A binder for this site on a bacterial HTH cro/C1-type domain-containing protein has to satisfy opposite charges within a small area. Lysine and arginine lie near glutamate and aspartate, among exposed backbone and small hydrophobic patches, so a side chain that suits one neighbor may repel the next. The changes in binding described here, like the structures, were predicted by a computational model rather than observed.

Target sequence: MATNKNINRIKVVLVEKKKTNKWLADQIGKDQATVSKWCTNTTQPTLETLVETARILEVDIRELLVPTDNQKIMMTIL

Starting nanobody sequence: QVQLQESGGGLVQAGGSLRLSCVASGRTSSLNRMVWFRQAPGKERKFVAAIGPDDISYAESVKGRFTISRDNAKNTVHLQMNSLKPEDTAVYYCHSFDVVRYRDYWGKGTQVTVSS

Computed backbone of the complex, before any changes:
Amino acid sequence: MATNKNINRIKVVLVEKKKTNKWLADQIGKDQATVSKWCTNTTQPTLETLVETARILEVDIRELLVPTDNQKIMMTIL
Amino acid sequence: QVQLQESGGGLVQAGGSLRLSCVASGRTSSLNRMVWFRQAPGKERKFVAAIGPDDISYAESVKGRFTISRDNAKNTVHLQMNSLKPEDTAVYYCHSFDVVRYRDYWGKGTQVTVSS
Repeated sequence: MATNKNINRIKVVLVEKKKTNKWLADQIGKDQATVSKWCTNTTQPTLETLVETARILEVDIRELLVPTDNQKIMMTIL
Repeated sequence: QVQLQESGGGLVQAGGSLRLSCVASGRTSSLNRMVWFRQAPGKERKFVAAIGPDDISYAESVKGRFTISRDNAKNTVHLQMNSLKPEDTAVYYCHSFDVVRYRDYWGKGTQVTVSS
């Protein structure tokens, strides 16, 4: 069973743009099963594919990644 | 500069075959993945088949009928289209996304017409 990790935000952005996994698969030229695995974070696209995905979705690539900036500094101060 | 040039389109009867070619020229070293799309009149451009370093993909509507292949020595990608149907009628475009230049390259297209 693949671990469902919260790494990419591809599905979040697809929903915001009102596009489906199938639409993205058709735009980027991948089978739908592959894109569906990206959307559940079961597997990740290559960095090059993520750049192309950002181009297709017309977003900055950083919107396709869960931010890694950390709230730990605030917690440490407390 | 990169140029993509399709060839091999034409008129064919249903059930027939055609072989399309896409030749890449210019500074092609960052073009790792090549994609065939097609566009019927009045419709959105649709994915047909893709070939990259690690995988080959097909649209469901062409699986088992179309085969994509690559001749790296000639910078050429082929699309063998068998068992053609009237719904395969479209302009077929060769495409590659250049990650380094952040740019799409498109051929001018080749017409495929499948008659009943």

Residues are numbered sequentially along each chain, not by an antibody convention, and all mutations were in the binder.

In the starting design, the binder's Arg33 hydrogen-bonded to the backbone of target Ile28 and Gly29, close to the like charge of target Lys30, which formed a salt bridge with binder Asp55. Framework Phe37 rested on target Gln27, and Phe47 on target Asp26 and Gly29. In CDR3, Phe97, Val99 and Tyr102 covered the target helix running from Glu48 to Arg55, and Asp104 paired with that arginine. This design was the initial running best.

The first variant combined R33G in CDR1 with S57A in CDR2, and predicted affinity decreased sharply. No reliable binding arrangement emerged. Glycine had no side chain to replace Arg33's hydrogen bonds to the target backbone, while Ser57 had only grazed target Gly29 through Asp31. Losing arginine was the likelier cause, though the mutations were not tested separately.

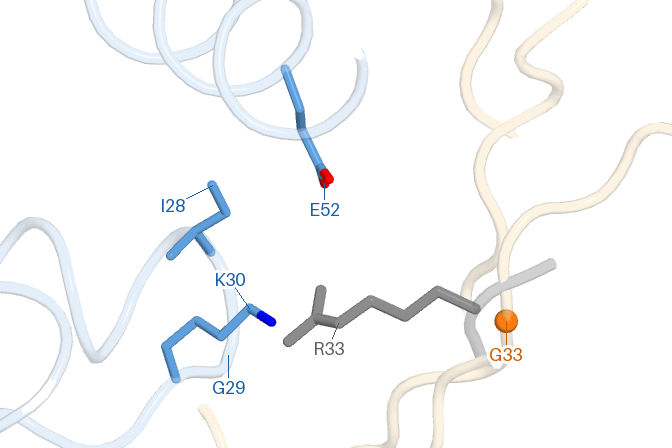
R33G overlaid on the earlier pose near target Ile28, Gly29, Lys30 and Glu52, with the old side chain gray, the new residue orange and the target blue. Each close-up shows one of several predicted models, with close polar atoms joined by dashes; the text counts only contacts that most of the models share.

With R33K and the CDR3 mutation V99T, predicted affinity decreased. Lysine kept the hydrogen bond to target Ile28 and gained a salt bridge with Glu52, but lost the bond to Gly29 and the packing on that loop. The more polar Thr99 still touched target Glu48 but no longer Val51. Keeping the positive charge was apparently not enough to offset these losses.

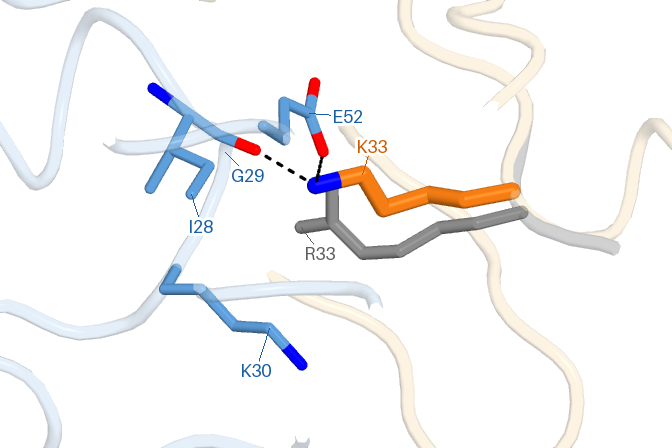
R33K beside target Ile28, Gly29, Lys30 and Glu52.

Pairing S57W with D104S brought a large decrease in predicted affinity and left the complex uncertain. Serine could not reproduce Asp104's salt bridge with target Arg55, and tryptophan may have crowded the target loop that Ser57 had just brushed.

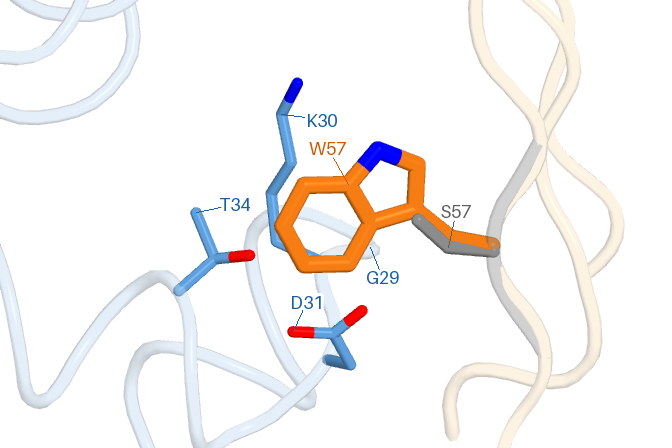
S57W overlaid on the earlier pose near target Gly29, Lys30, Asp31 and Thr34.

Predicted affinity also decreased steeply for R33Q with D104W, which the model could not place reliably. Glutamine can donate hydrogen bonds but is shorter than arginine and neutral, and tryptophan offered target Arg55 no countercharge. Polar attachments at separate parts of the site were probably weakened together.

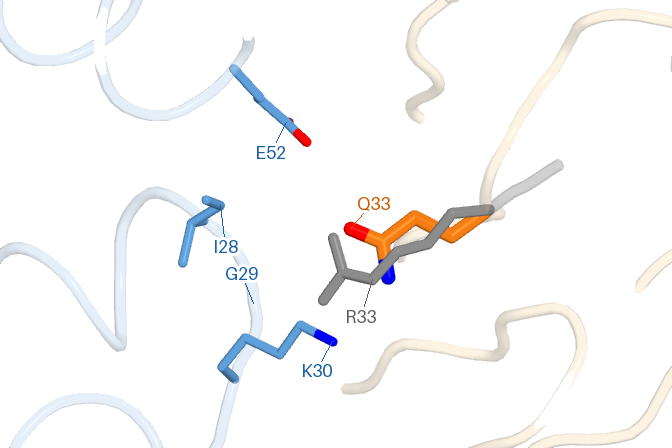
R33Q overlaid on the earlier pose near target Ile28, Gly29, Lys30 and Glu52.

The CDR3 mutations F97Y and V99G greatly decreased predicted affinity, with no dependable pose. Phe97 had lain against target Val51, Glu52 and Arg55, where an added hydroxyl may have lacked room or a partner. Glycine removed Val99's cover of target Glu48 and Val51 and could also have loosened the loop.

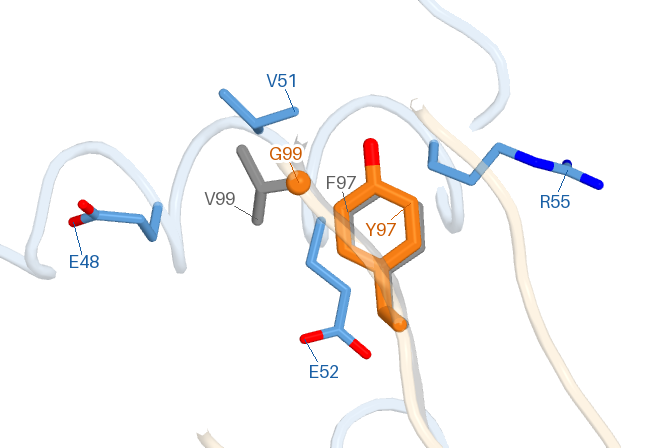
F97Y and V99G overlaid on the earlier pose near target Glu48, Val51, Glu52 and Arg55.

For V99I with Y102A, also in CDR3, the decrease in predicted affinity was again large, and the binding geometry was unresolved. Isoleucine only slightly enlarged the valine facing target Glu48 and Val51. Alanine removed the whole ring that had covered target Val51 and Arg55, making it the more plausible culprit.

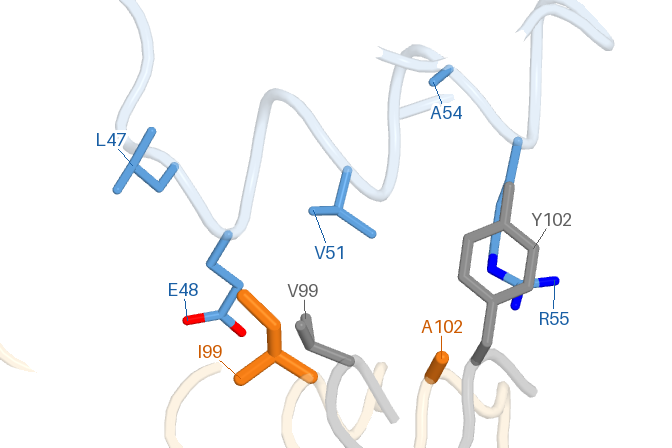
V99I and Y102A with target Leu47, Glu48, Val51, Ala54 and Arg55.

Changing CDR2 through D55Y and S57D decreased predicted affinity substantially and gave no trustworthy complex. Tyrosine could not replace the binder's Asp55 as a salt-bridge partner for target Lys30. The new aspartate at 57 did not compensate, perhaps because it also lay near the negative target Asp31.

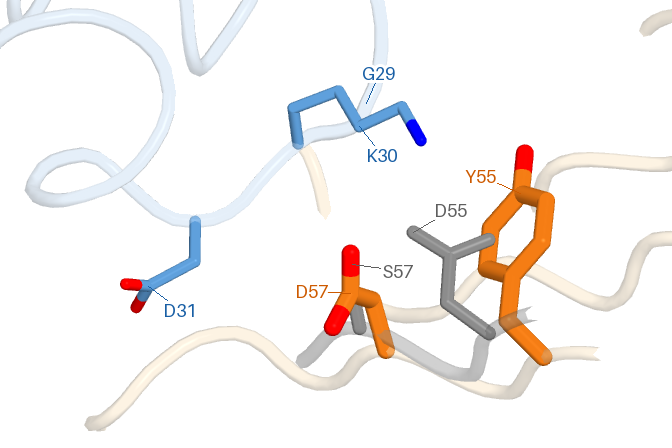
D55Y and S57D with target Gly29, Lys30 and Asp31.

N32Y in CDR1 and P53D in CDR2 together increased predicted affinity, and this variant became the running best. Asn32 had made no lasting contact, whereas tyrosine packed against target Glu48, Thr49 and Glu52 and hydrogen-bonded to Glu52. Position 53 had no stable partner before or after.

Elsewhere, Arg33 gained a salt bridge with target Glu52, Asp55 settled against target Lys30, and Tyr102 bonded to the backbone of target Arg55, although Val99 left target Val51. The new ring was the most visible explanation, but removing proline may also have helped CDR2 adjust.

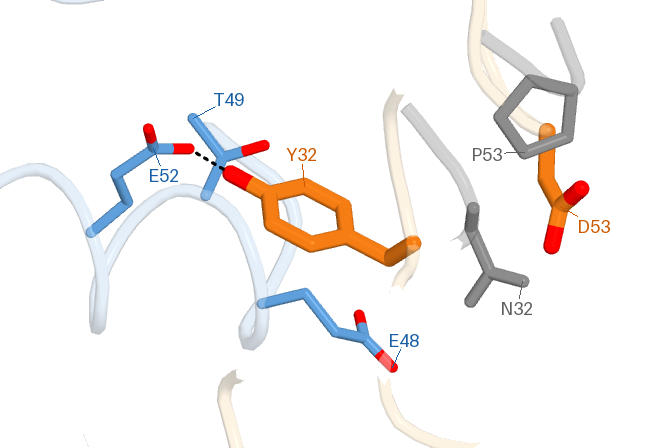
N32Y and P53D with target Glu48, Thr49 and Glu52.

Adding S57P in CDR2 and V100I in CDR3 increased predicted affinity again, and both were carried forward. Proline lay against target Lys30, as serine by then had, and neither residue at 100 held a persistent contact. The contacts did not explain the gain, though proline may have stiffened the binder in a useful shape.

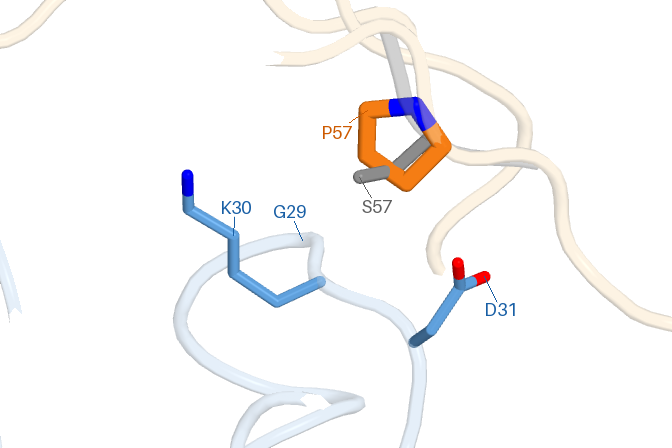
S57P beside target Gly29, Lys30 and Asp31.

Y32S with Y102F produced a large decrease in predicted affinity. Serine gave up Tyr32's packing on target Glu48 and Thr49 and its hydrogen bond to Glu52. Phe102 still covered target Val51 and Arg55 but lost the bond to the arginine's backbone. Val99 regained target Val51, which evidently did not make up for the missing ring and hydrogen bonds.

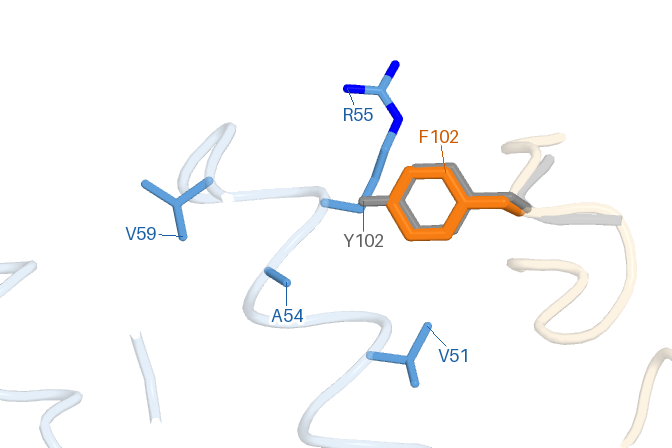
Y102F beside target Val51, Ala54, Arg55 and Val59.

When R33Y was combined with H95E in CDR3, predicted affinity decreased markedly and no convincing pose remained. Tyrosine lacked the charge with which Arg33 had paired with target Glu52. His95 had been at the fringe of that same glutamate, so an acid there probably added repulsion.

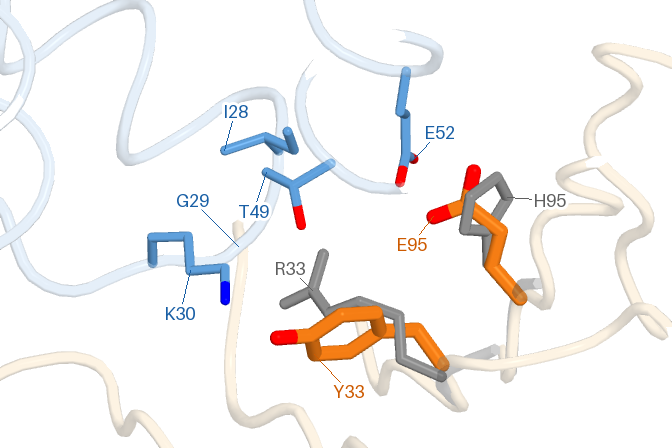
R33Y and H95E overlaid on the earlier pose near target Ile28, Gly29, Lys30, Thr49 and Glu52.

The variant carrying Y58R in CDR2 and Y102D showed a steep decrease in predicted affinity, with its placement in doubt. On charge alone both looked reasonable, since Tyr58 had skimmed target Asp31 and Tyr102 had faced target Arg55. Aspartate, however, could not supply a ring's broad contact with target Val51 and the arginine's side chain.

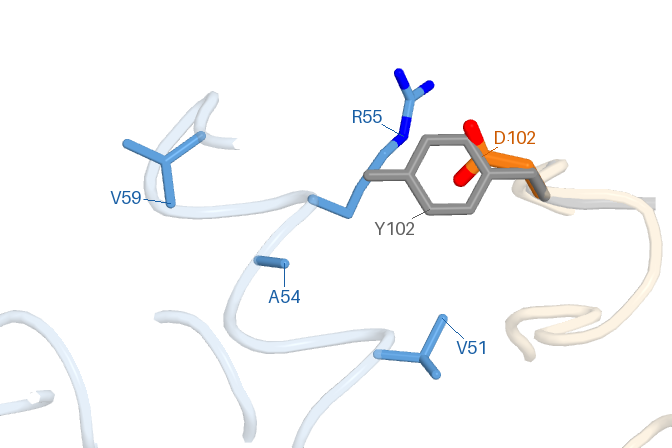
Y102D overlaid on the earlier pose near target Val51, Ala54, Arg55 and Val59.

Y102P and D104A likewise decreased predicted affinity greatly, leaving no well-defined complex. They removed both the ring and the carboxylate that had engaged target Arg55, and proline may have distorted CDR3. Any relief from the repulsion between Asp104 and target Glu52 seemed small by comparison.

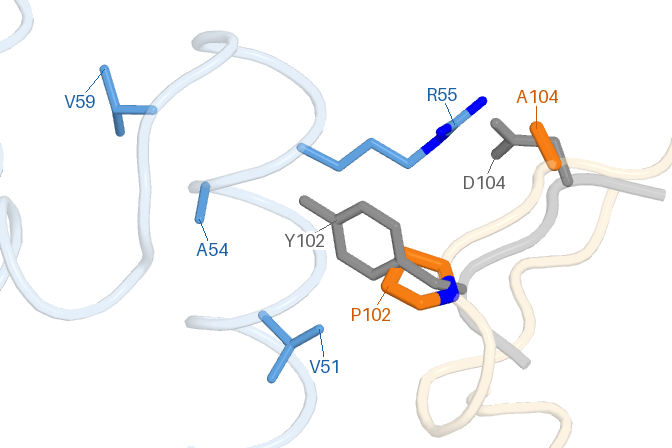
Y102P and D104A with target Val51, Ala54, Arg55 and Val59.

A large decrease in predicted affinity followed R33D with the CDR2 mutation D54F, and the pose was unreliable. Aspartate at 33 could not donate hydrogen bonds to the target backbone and would be expected to repel target Glu52. Phenylalanine replaced an acid that formed a salt bridge with target Lys30 in the running best.

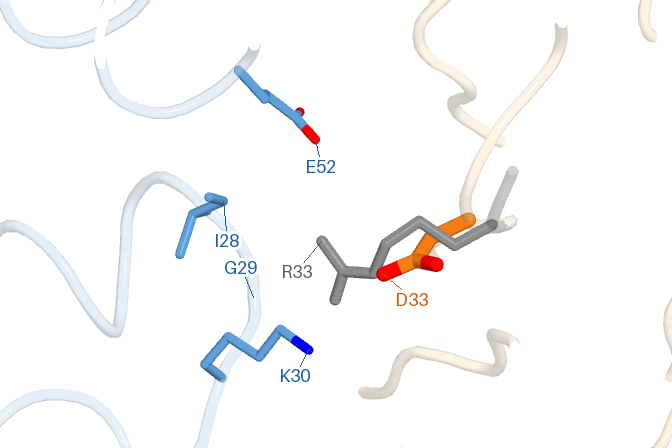
R33D overlaid on the earlier pose near target Ile28, Gly29, Lys30 and Glu52.

With F97N and V99R, predicted affinity decreased heavily and the model found no secure fit. Arginine might have paired with target Glu48, which Val99 had touched. But small, polar asparagine was a poor substitute for Phe97 against target Val51 and the hydrocarbon portions of Glu52 and Arg55.

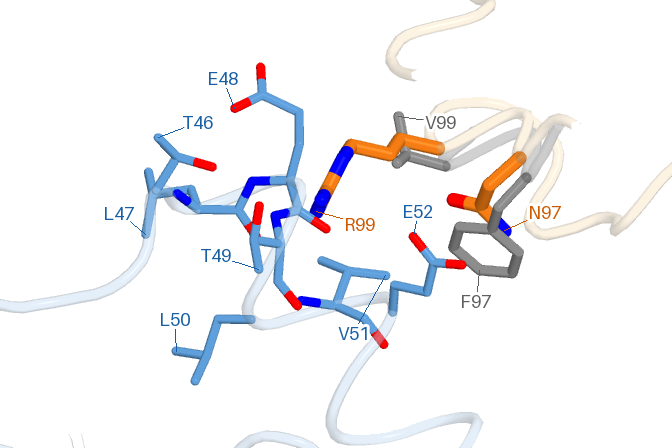
F97N and V99R overlaid on the earlier pose near the target stretch from Thr46 to Glu52.

R33M with Y58E led to a sharp decrease in predicted affinity, again without a credible pose. Methionine kept much of arginine's length but not its charge or hydrogen-bond donors, suggesting that filling the space was insufficient. Glutamate at 58 may also have been repelled by target Asp31.

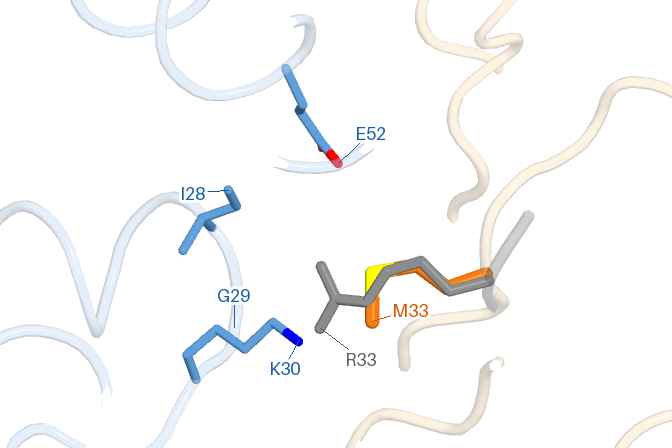
R33M overlaid on the earlier pose near target Ile28, Gly29, Lys30 and Glu52.

Predicted affinity decreased far below that of the running best for Y32D with P57I, whose binding mode was uncertain. Aspartate replaced a well-seated ring with a negative charge near target Glu48 and Glu52. Isoleucine might still have touched target Lys30, but without proline's backbone restraint.

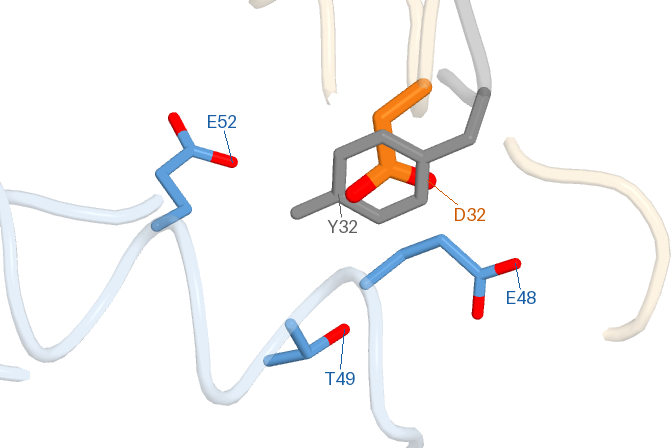
Y32D overlaid on the earlier pose near target Glu48, Thr49 and Glu52.

S29D in CDR1 and D54N in CDR2 increased predicted affinity, giving a new running best. Binder position 29 made no sustained contact as either residue. Asn54 gave up the salt bridge with target Lys30 and rested on Thr46 instead. The binder's Asp53 then paired with that lysine and hydrogen-bonded to target Thr46, while Tyr32 gained a bond to target Thr49. Neutralizing one of several adjacent acids may have let its neighbor find a better position, although a contribution from Asp29 could not be excluded.

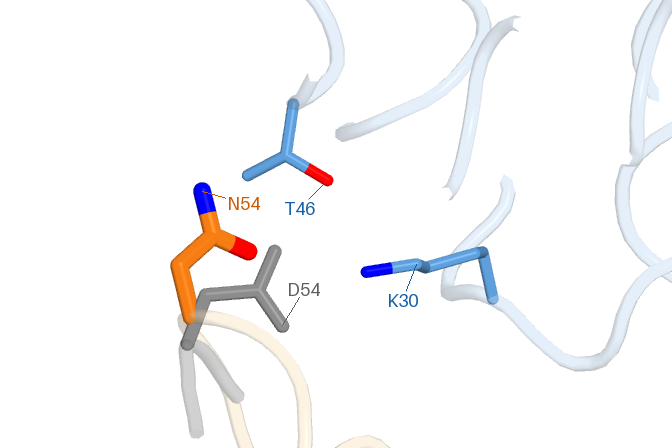
D54N beside target Lys30 and Thr46.

R33P with D53E decreased predicted affinity by a wide margin, and no reliable complex was obtained. Proline removed Arg33's links to the target's loop backbone and Glu52. Glutamate kept the charge of Asp53, but may have been too long to engage target Lys30, Thr46 and Thr49 in the same way.

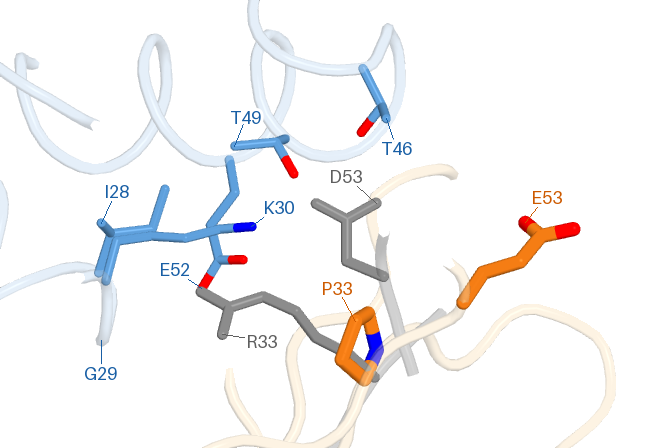
R33P and D53E overlaid on the earlier pose near target Ile28, Gly29, Lys30, Thr46, Thr49 and Glu52.

The best design overall carried S29D, N32Y, P53D, D54N, S57P and V100I. Its predicted affinity was far higher than that of the start, and its interface was modelled with confidence.

Final sequence: QVQLQESGGGLVQAGGSLRLSCVASGRTDSLYRMVWFRQAPGKERKFVAAIGDNDIPYAESVKGRFTISRDNAKNTVHLQMNSLKPEDTAVYYCHSFDVIRYRDYWGKGTQVTVSS

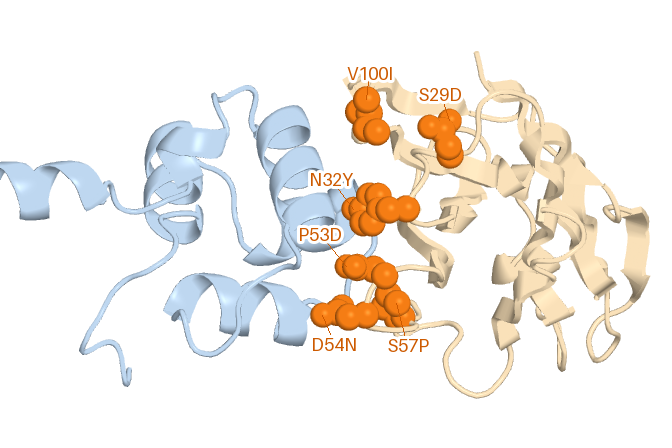
The final complex, with the target pale blue, the binder pale orange and the side chains that differ from the start as orange spheres.

The predictions favored a binder that engaged both the target's Lys30 loop and its Glu48 to Arg55 helix. Arginine at binder position 33 linked the two, bonding to the loop backbone and pairing with target Glu52. Every variant that replaced it had lower predicted affinity, with the lysine variant losing least. Beside it, tyrosine at 32 supplied both packing and hydrogen bonds to the helix.

Around target Lys30, the favored arrangement had aspartates at binder positions 53 and 55, neutral asparagine at 54 and proline at 57. Framework Phe47 lay against the same region, and Lys63 paired with target Asp31. In CDR3, the predictions favored phenylalanine at 97 and tyrosine at 102 over target Val51 and Arg55, valine at 99 against target Glu48, and aspartate at 104 as the partner of Arg55.

The changes to avoid were shrinking the interface rings, giving up Arg33 or the acids at 55 and 104, and placing new acids directly against the target's own. Because mutations always came in pairs, these preferences were inferences rather than isolated effects. The predicted gains came from changing loop positions around the starting design's main contact residues while leaving those residues intact.